The starting design is an antibody Fv that sits across the strands and adjoining loops of a TfoX/Sxy family protein. All structures and binding effects described here are computed, not measured.

Target: MGTRAETMDFLTDQLTALPNIRTRKMFGEYCLYCDDKPVAFVCDDELFVKPTEAGREYIGDPVEAPAYPGSKMYYLVSGDRWEDREWITGLIDVTATALPPAKPKPKPKPKPKTPAKPKPKPT

Starting design: VH: QVQLQQSGPRLVRPSQTLSLTCAISGDSINNDSAIWSWIRQSPSRGLEWLGRTYQFIGGENDYAVSVKSRITVNPDTSRNQFTLQLNSVTPEDTALYYCARSELKGGAFDIWGQGTLVTVSS VL: QSALTQPASVSGSPGQSITISCTGTSSDIGRFDYVSWYQQHPDKAPKVLLYEVSKRYSGVSSRFSGSKSGNTASLTISGLQAEDQADYHCSSWSTSNEWVFGGGTKLTVL

Here is the predicted structure of the unmutated complex.
Amino acid sequence: MGTRAETMDFLTDQLTALPNIRTRKMFGEYCLYCDDKPVAFVCDDELFVKPTEAGREYIGDPVEAPAYPGSKMYYLVSGDRWEDREWITGLIDVTATALPPAKPKPKPKPKPKTPAKPKPKPT
Amino acid sequence: QVQLQQSGPRLVRPSQTLSLTCAISGDSINNDSAIWSWIRQSPSRGLEWLGRTYQFIGGENDYAVSVKSRITVNPDTSRNQFTLQLNSVTPEDTALYYCARSELKGGAFDIWGQGTLVTVSS
Amino acid sequence: QSALTQPASVSGSPGQSITISCTGTSSDIGRFDYVSWYQQHPDKAPKVLLYEVSKRYSGVSSRFSGSKSGNTASLTISGLQAEDQADYHCSSWSTSNEWVFGGGTKLTVL
Repeated sequence: MGTRAETMDFLTDQLTALPNIRTRKMFGEYCLYCDDKPVAFVCDDELFVKPTEAGREYIGDPVEAPAYPGSKMYYLVSGDRWEDREWITGLIDVTATALPPAKPKPKPKPKPKTPAKPKPKPT
Repeated sequence: QVQLQQSGPRLVRPSQTLSLTCAISGDSINNDSAIWSWIRQSPSRGLEWLGRTYQFIGGENDYAVSVKSRITVNPDTSRNQFTLQLNSVTPEDTALYYCARSELKGGAFDIWGQGTLVTVSS
Repeated sequence: QSALTQPASVSGSPGQSITISCTGTSSDIGRFDYVSWYQQHPDKAPKVLLYEVSKRYSGVSSRFSGSKSGNTASLTISGLQAEDQADYHCSSWSTSNEWVFGGGTKLTVL
């Protein structure tokens, strides 16, 4: 079973103090982005944060686990830890700060010619 | 039906770069449930996983420790394919090279290319 | 040299059961349940049989079963048939963040 939408709603609500939080759904699970950097996976309703030295120091003694079969080790963060808004906000922030800049995204291919639709509003 | 079609030269000289291409049909390189790998097979070492690329978390790449200093795997989303480049080859890199897909939830290589025998020789 | 150890060859008669072992370490098979098994006929690419130790891939006969104890995974083929004659490979995820394979086992059906 994947990750419930309610789990992602709760997590993103906890992170409203951070700018540019975004999620992307994939294979029934989610990737969490901060400042366009992929900072965590949410798989089977569990939070897996990308390992960084700053994140290790922040957590103190992180539990390491693969997020999926054949995944690199991530820091597995229990649900009771992300119920603490200030704590989880701090962890995501230090992780995003420590990660390299976001890689350039591939450009979308031009769509076949049809009447142009308005672009989505900027956020 | 998903298929992986390999192409590239079959003879490479020592110290040169081995380059192979894997074209994907019936699936997309941007498939969020898939990981795209290169695996080689030789009589002396059997199957060896070399590296992978995947798009669902920023286009990350991972490489086997034994080849990490010499390997690059590159996705090409416009052509729906991915490539292997292995630098500074020696005769020990002579092998049958496969590209393969694995599913995130299973972790197994469920689709394989046809294989390309690459000989590294003067 | 392969990270996982398999017997070089095994043999059996039609109708019998055989077991192929795959031994690793506490850093791979002993650490994770991410063991897969592949069948490879001559001049063909490997074909997945099992994943996550014991789960069969779609279309794979129930004659193939898998198990694991400690650092050793096992593939069992029951009701051996002539078409089962092939090479068999195991794989596991490793704490070195790579997939590792066994050296392969040639199964001969006599």

Numbering is sequential along each chain. Binder residues are marked VH or VL, and the rest belong to the target.

VH covers the target's M26, F27, F41 and Y68 and forms salt bridges with R24, E29, K50 and K72. VL lies along the target loop from P66 to M73.

## Design 1: VH G106K

VH G106, in CDR-H3, only grazes target P69. What is the best estimate of whether G106K strengthens, weakens or preserves binding?

It strengthens binding, by this estimate, and is carried forward. The lysine also just grazes P69, so contacts do not explain the gain. Replacing a flexible glycine may steady the loop.

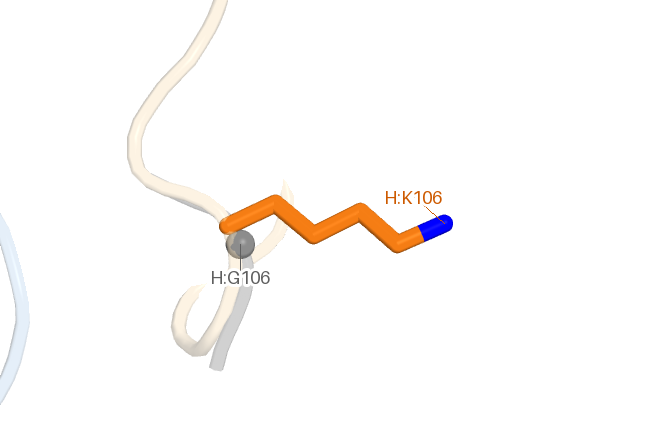
VH G106K, with the old residue gray and the new one orange; target residues, otherwise blue, are too distant to be drawn. The close-ups each come from a single predicted structure, whose polar contacts are dashed; the discussion ignores those that don't recur across predictions.

## Design 2: VH D32L

In the best design so far, VH D32 of CDR-H1 lightly touches target R24 and F27. If we make D32L, do we lose affinity?

No, predicted affinity is kept. Leucine rests against R24 and M26, perhaps trading charge attraction for nonpolar contact. With no clear gain, aspartate stays.

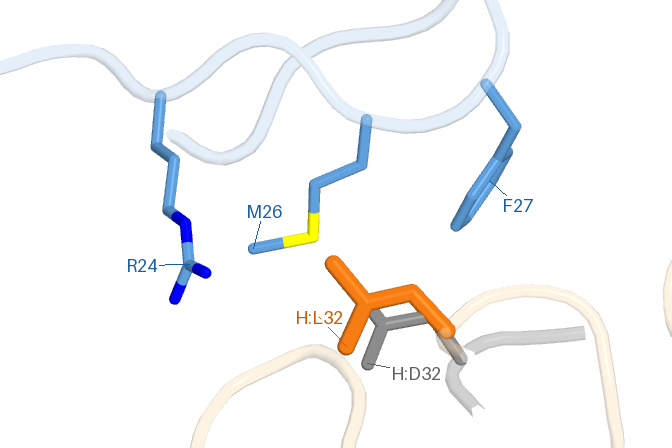
VH D32L beside target R24, M26 and F27.

## Design 3: VL W93S

VL W93, in CDR-L3, lies against target G70 and S71 and hydrogen-bonds to the S71 backbone. Is binding diminished in the W93S variant?

Yes, predicted binding is diminished. Serine keeps only a faint contact with G70, and a new salt bridge from VH K105 to target D44 does not compensate. Losing the broad ring and its hydrogen bond is the likely cost, and tryptophan is retained.

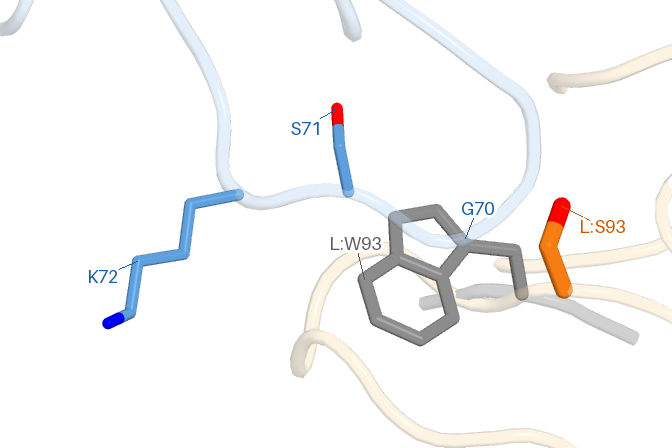
VL W93S beside target G70, S71 and K72.

## Design 4: VL F32S

VL F32, in CDR-L1, nestles against target P66 and M73. Should we expect F32S to strengthen, weaken or preserve binding?

It weakens binding, by this estimate. Serine makes no lasting target contact, although VL Y34 picks up target Y68. A small polar group probably cannot cover proline and methionine as the ring does, so phenylalanine stays.

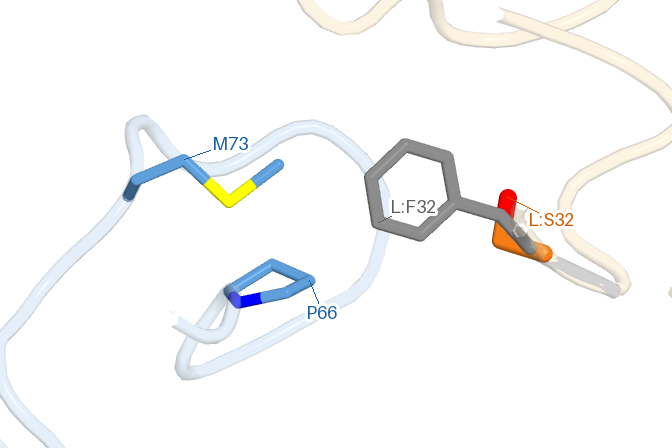
VL F32S with target P66 and M73.

## Design 5: VH K106V

The lysine introduced at VH 106 only brushes target P69. If we make K106V, do we lose affinity?

No, modelled affinity is kept. Valine brushes P69 too, which suggests that the earlier gain does not depend on a positive charge. Lysine remains in the best design so far.

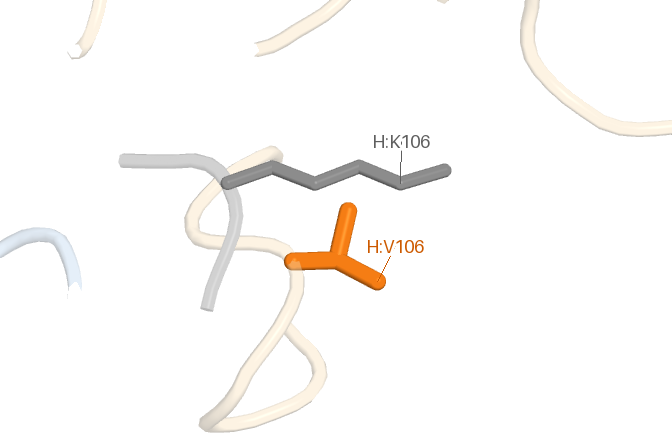
VH K106V, with no target residue near enough to draw.

## Design 6: VL W93Y

VL W93 covers target G70 and S71 and bonds to the latter's backbone. Is binding diminished in the W93Y variant?

Yes, it is predicted to be diminished, and tryptophan stays. Tyrosine lies against both residues and hydrogen-bonds to both backbones, so the contacts alone do not account for the loss. The larger indole may fit this loop more closely.

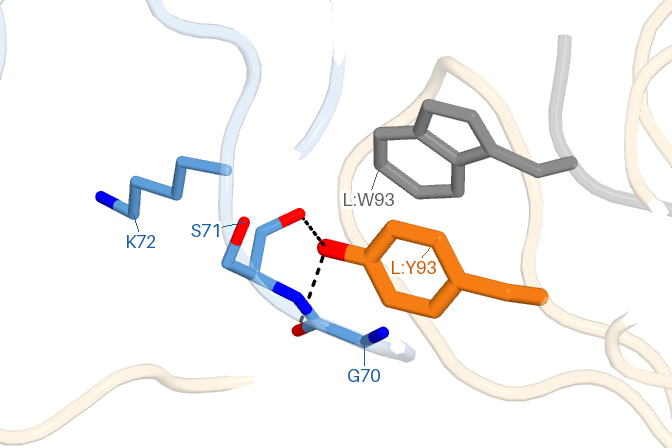
VL W93Y with target G70, S71 and K72.

## Design 7: VH D32Y

VH D32 makes only glancing contact with target R24 and F27. Is D32Y estimated to strengthen, weaken or preserve binding?

It preserves binding, by this estimate. Tyrosine hydrogen-bonds to R24 and leans on both R24 and M26. These added contacts may merely offset the lost charge, and the substitution is not taken up.

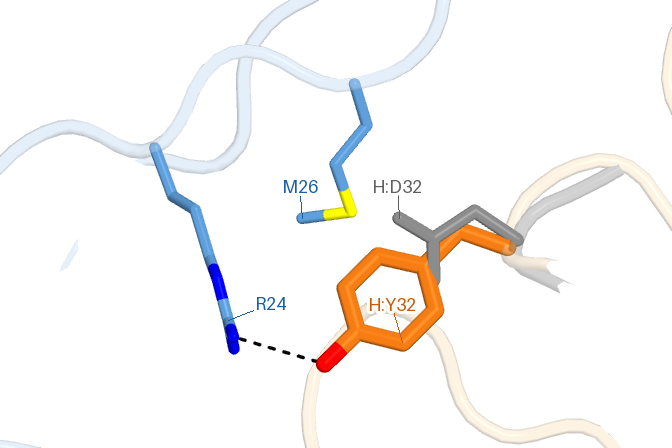
VH D32Y beside target R24 and M26.

## Design 8: VH D32N

VH D32 holds a negative charge at the fringe of target R24 and F27. If we neutralize it with D32N, do we lose affinity?

No, computed affinity is kept. Asparagine only skims M26, so neither charge nor close contact seems essential here. The design goes on with aspartate.

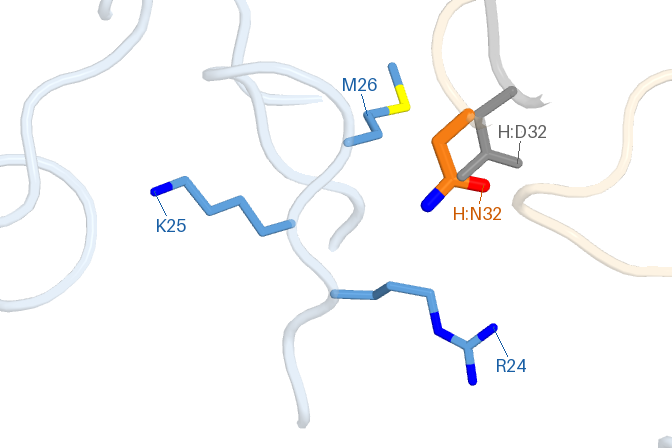
VH D32N near target R24, K25 and M26.

## Design 9: VL Y34F

VL Y34, in CDR-L1, rests on target P66 and P69. Is binding diminished in the Y34F variant?

No, predicted binding is undiminished. Phenylalanine meets the same prolines, suggesting that the ring does the work and the hydroxyl adds little. Tyrosine is left in place.

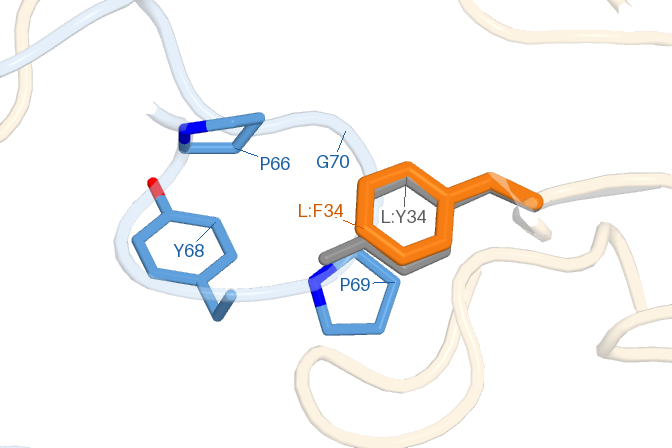
VL Y34F with target P66, Y68, P69 and G70, the old binder overlaid on the new pose.

## Design 10: VH K106Q

VH K106 has just a marginal contact with target P69. What is the best estimate for K106Q: stronger, weaker or preserved binding?

Preserved, by this estimate, so lysine stays. Glutamine touches P69 just as lightly. Three unlike side chains perform similarly here, which fits the idea that replacing glycine is what counts.

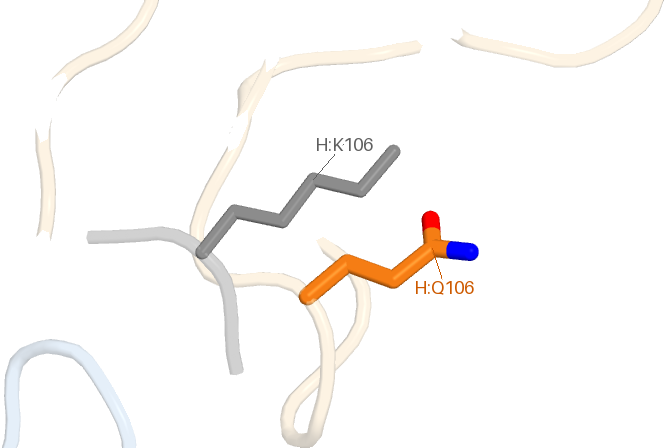
VH K106Q, with no target residue within drawing range.

## Design 11: VH F56Y

VH F56, in CDR-H2, sits among target M26, F27, F41 and Y68. If we make F56Y, do we lose affinity?

No, affinity is predicted to hold. Tyrosine keeps M26 and Y68 and hydrogen-bonds to Y68, but loses close contact with F27 and F41. The changes plausibly cancel, and phenylalanine is retained.

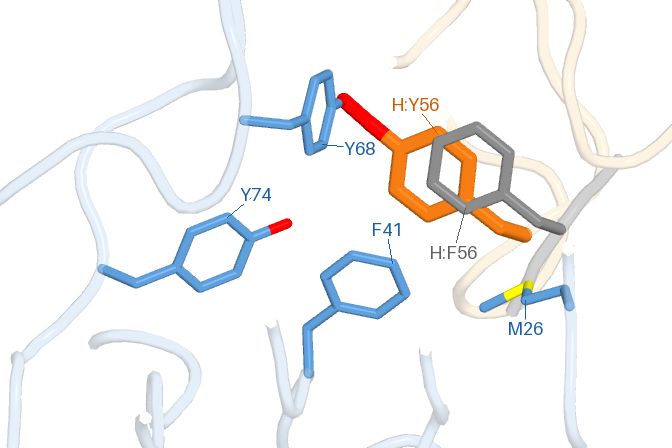
VH F56Y with target M26, F41, Y68 and Y74, the old binder overlaid on the new pose.

## Design 12: VH R52T

VH R52, in CDR-H2, hydrogen-bonds to the backbone of target G70. Is binding diminished in the R52T variant?

Yes, modelled binding is diminished. Threonine has no stable target contact, presumably being too short to reach. A new contact between VL T95 and target M73 does not make up the difference, so arginine stays.

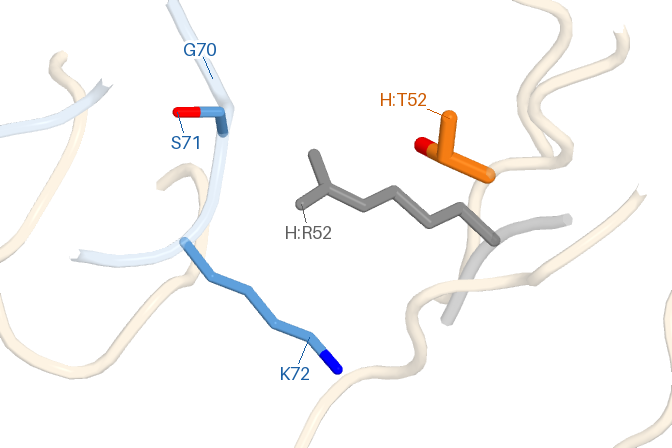
VH R52T near target G70, S71 and K72.

## Design 13: VH L104Y

VH L104, in CDR-H3, presses against target F27 and Y68. Would L104Y be expected to strengthen, weaken or preserve binding?

It preserves binding, by this estimate. Tyrosine keeps Y68 and exchanges F27 for F41, apparently an even trade within the aromatic patch. The substitution is set aside.

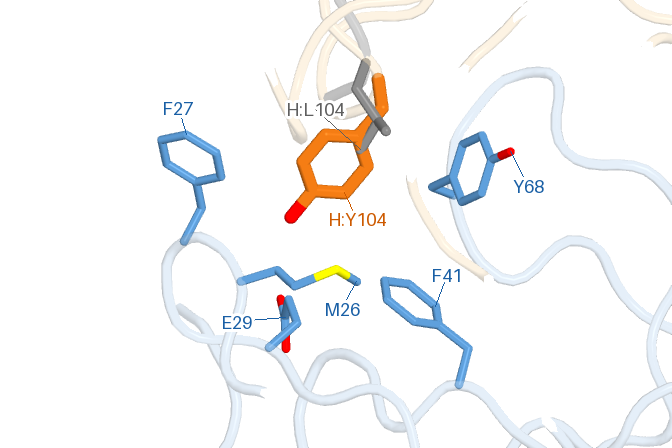
VH L104Y among target M26, F27, E29, F41 and Y68.

## Design 14: VH I57G

In the best design so far, VH I57 of CDR-H2 lies against the target strand residues C31 and P38. If we make I57G, do we lose affinity?

No, we gain predicted affinity, and glycine is carried forward with VH K106. It makes only light contact with target C31, Y33, P38, F41 and K50. Removing the branched side chain may relieve crowding or let the loop bend more favorably against the strands.

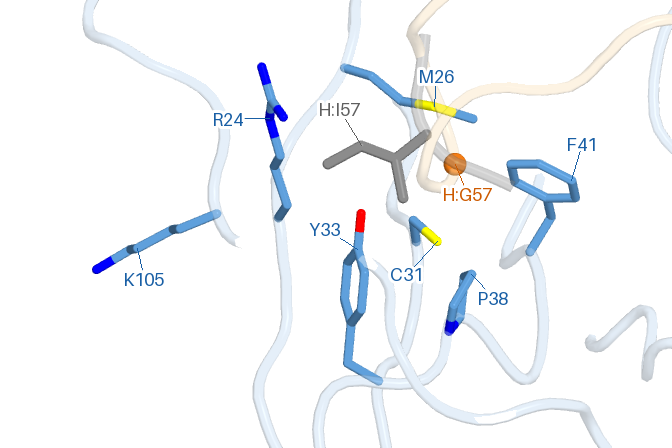
VH I57G with target residues including C31, Y33, P38 and F41.

## Design 15: VL W93F

VL W93 still spans target G70 and S71, with its hydrogen bond to the S71 backbone. Is binding diminished in the W93F variant?

Yes, computed binding is diminished. Phenylalanine contacts P66, G70 and S71 but cannot form that bond, and VH D62 no longer nestles against target K72. Since tyrosine also falls short despite bonding, tryptophan probably offers the better combination of shape and bond geometry. It is kept.

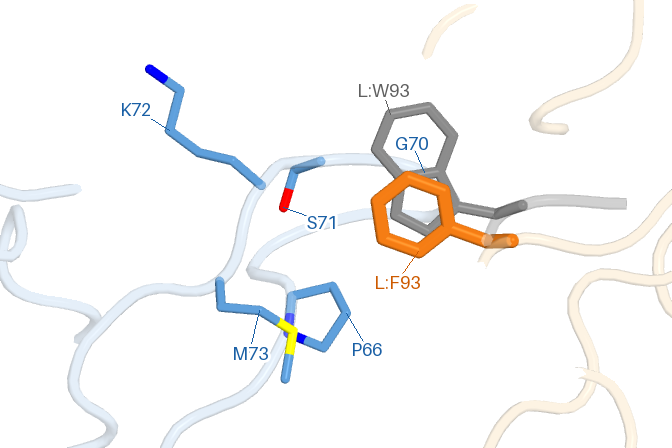
VL W93F with target P66, G70, S71, K72 and M73.

## Design 16: VH R52L

VH R52 reaches the target's G70 backbone with a hydrogen bond. What is the best estimate of whether R52L strengthens, weakens or preserves binding?

It weakens binding greatly, by this estimate, and arginine stays. Leucine finds no steady partner, though VH Y54 gains a hydrogen bond to target Y68 and VL W99 meets target P69. As with threonine, the likely problem is the loss of a long hydrogen-bond donor.

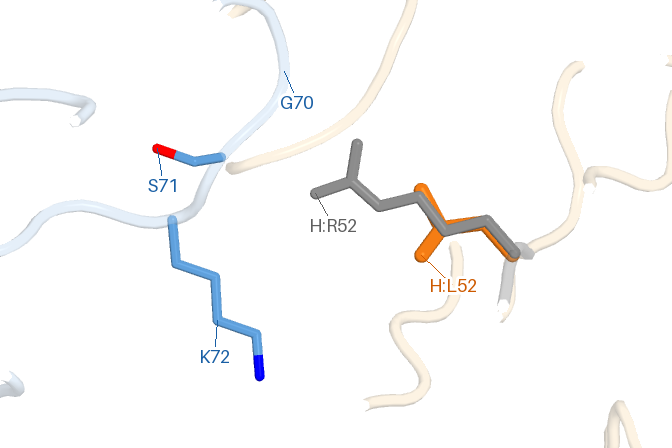
VH R52L near target G70, S71 and K72.

## Design 17: VH L104V

In the best design so far, VH L104 makes close contact only with target Y68. If we make L104V, do we lose affinity?

No, predicted affinity rises, and valine is adopted. It contacts both F27 and Y68, while VH D32 gains target M26 and VH F56 gains target F27. The smaller side chain may let neighboring loops settle onto the hydrophobic patch.

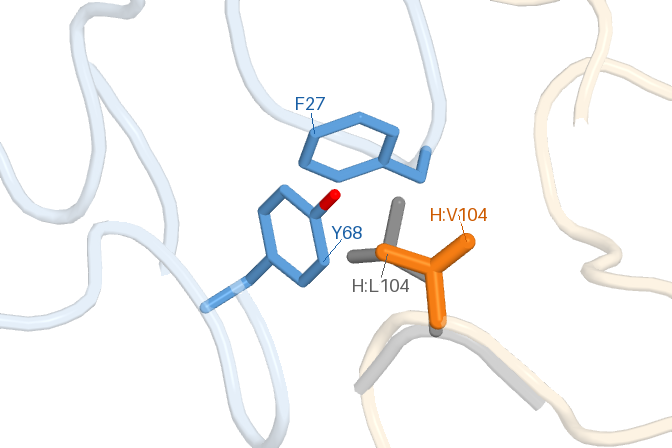
VH L104V beside target F27 and Y68.

## The resulting design

The best design overall is design 17, VH I57G/L104V/G106K, which is predicted to bind far better than the start.

Its sequence: VH: QVQLQQSGPRLVRPSQTLSLTCAISGDSINNDSAIWSWIRQSPSRGLEWLGRTYQFGGGENDYAVSVKSRITVNPDTSRNQFTLQLNSVTPEDTALYYCARSEVKKGAFDIWGQGTLVTVSS VL: QSALTQPASVSGSPGQSITISCTGTSSDIGRFDYVSWYQQHPDKAPKVLLYEVSKRYSGVSSRFSGSKSGNTASLTISGLQAEDQADYHCSSWSTSNEWVFGGGTKLTVL

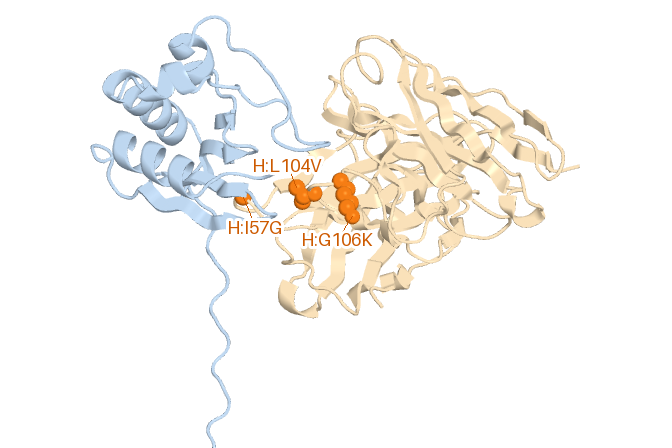
The whole complex, target pale blue and binder pale orange, with VH I57G/L104V/G106K as orange spheres.

## What does this target want from a binder?

The predictions favor a close grip on the target loop from P66 to M73. That means arginine at VH 52 to reach the G70 backbone, tryptophan at VL 93 over G70 and S71, and a ring at VL 32 against P66 and M73. Either phenylalanine or tyrosine serves at VL 34 and VH 56.

Around the target's hydrophobic patch and strands, they favor compact residues: valine at VH 104 and glycine at VH 57. At VH 106, lysine is preferred to glycine, with valine and glutamine doing about as well. VH 32 tolerates varied chemistry. Salt bridges from VH E60, VH D62 and VH K105 appear in both the starting and final models, but their importance is untested.

The predictions argue against shorter uncharged residues at VH 52, serine at VL 32, and even aromatic replacements at VL 93. Added contacts alone are no sure sign of better predicted binding.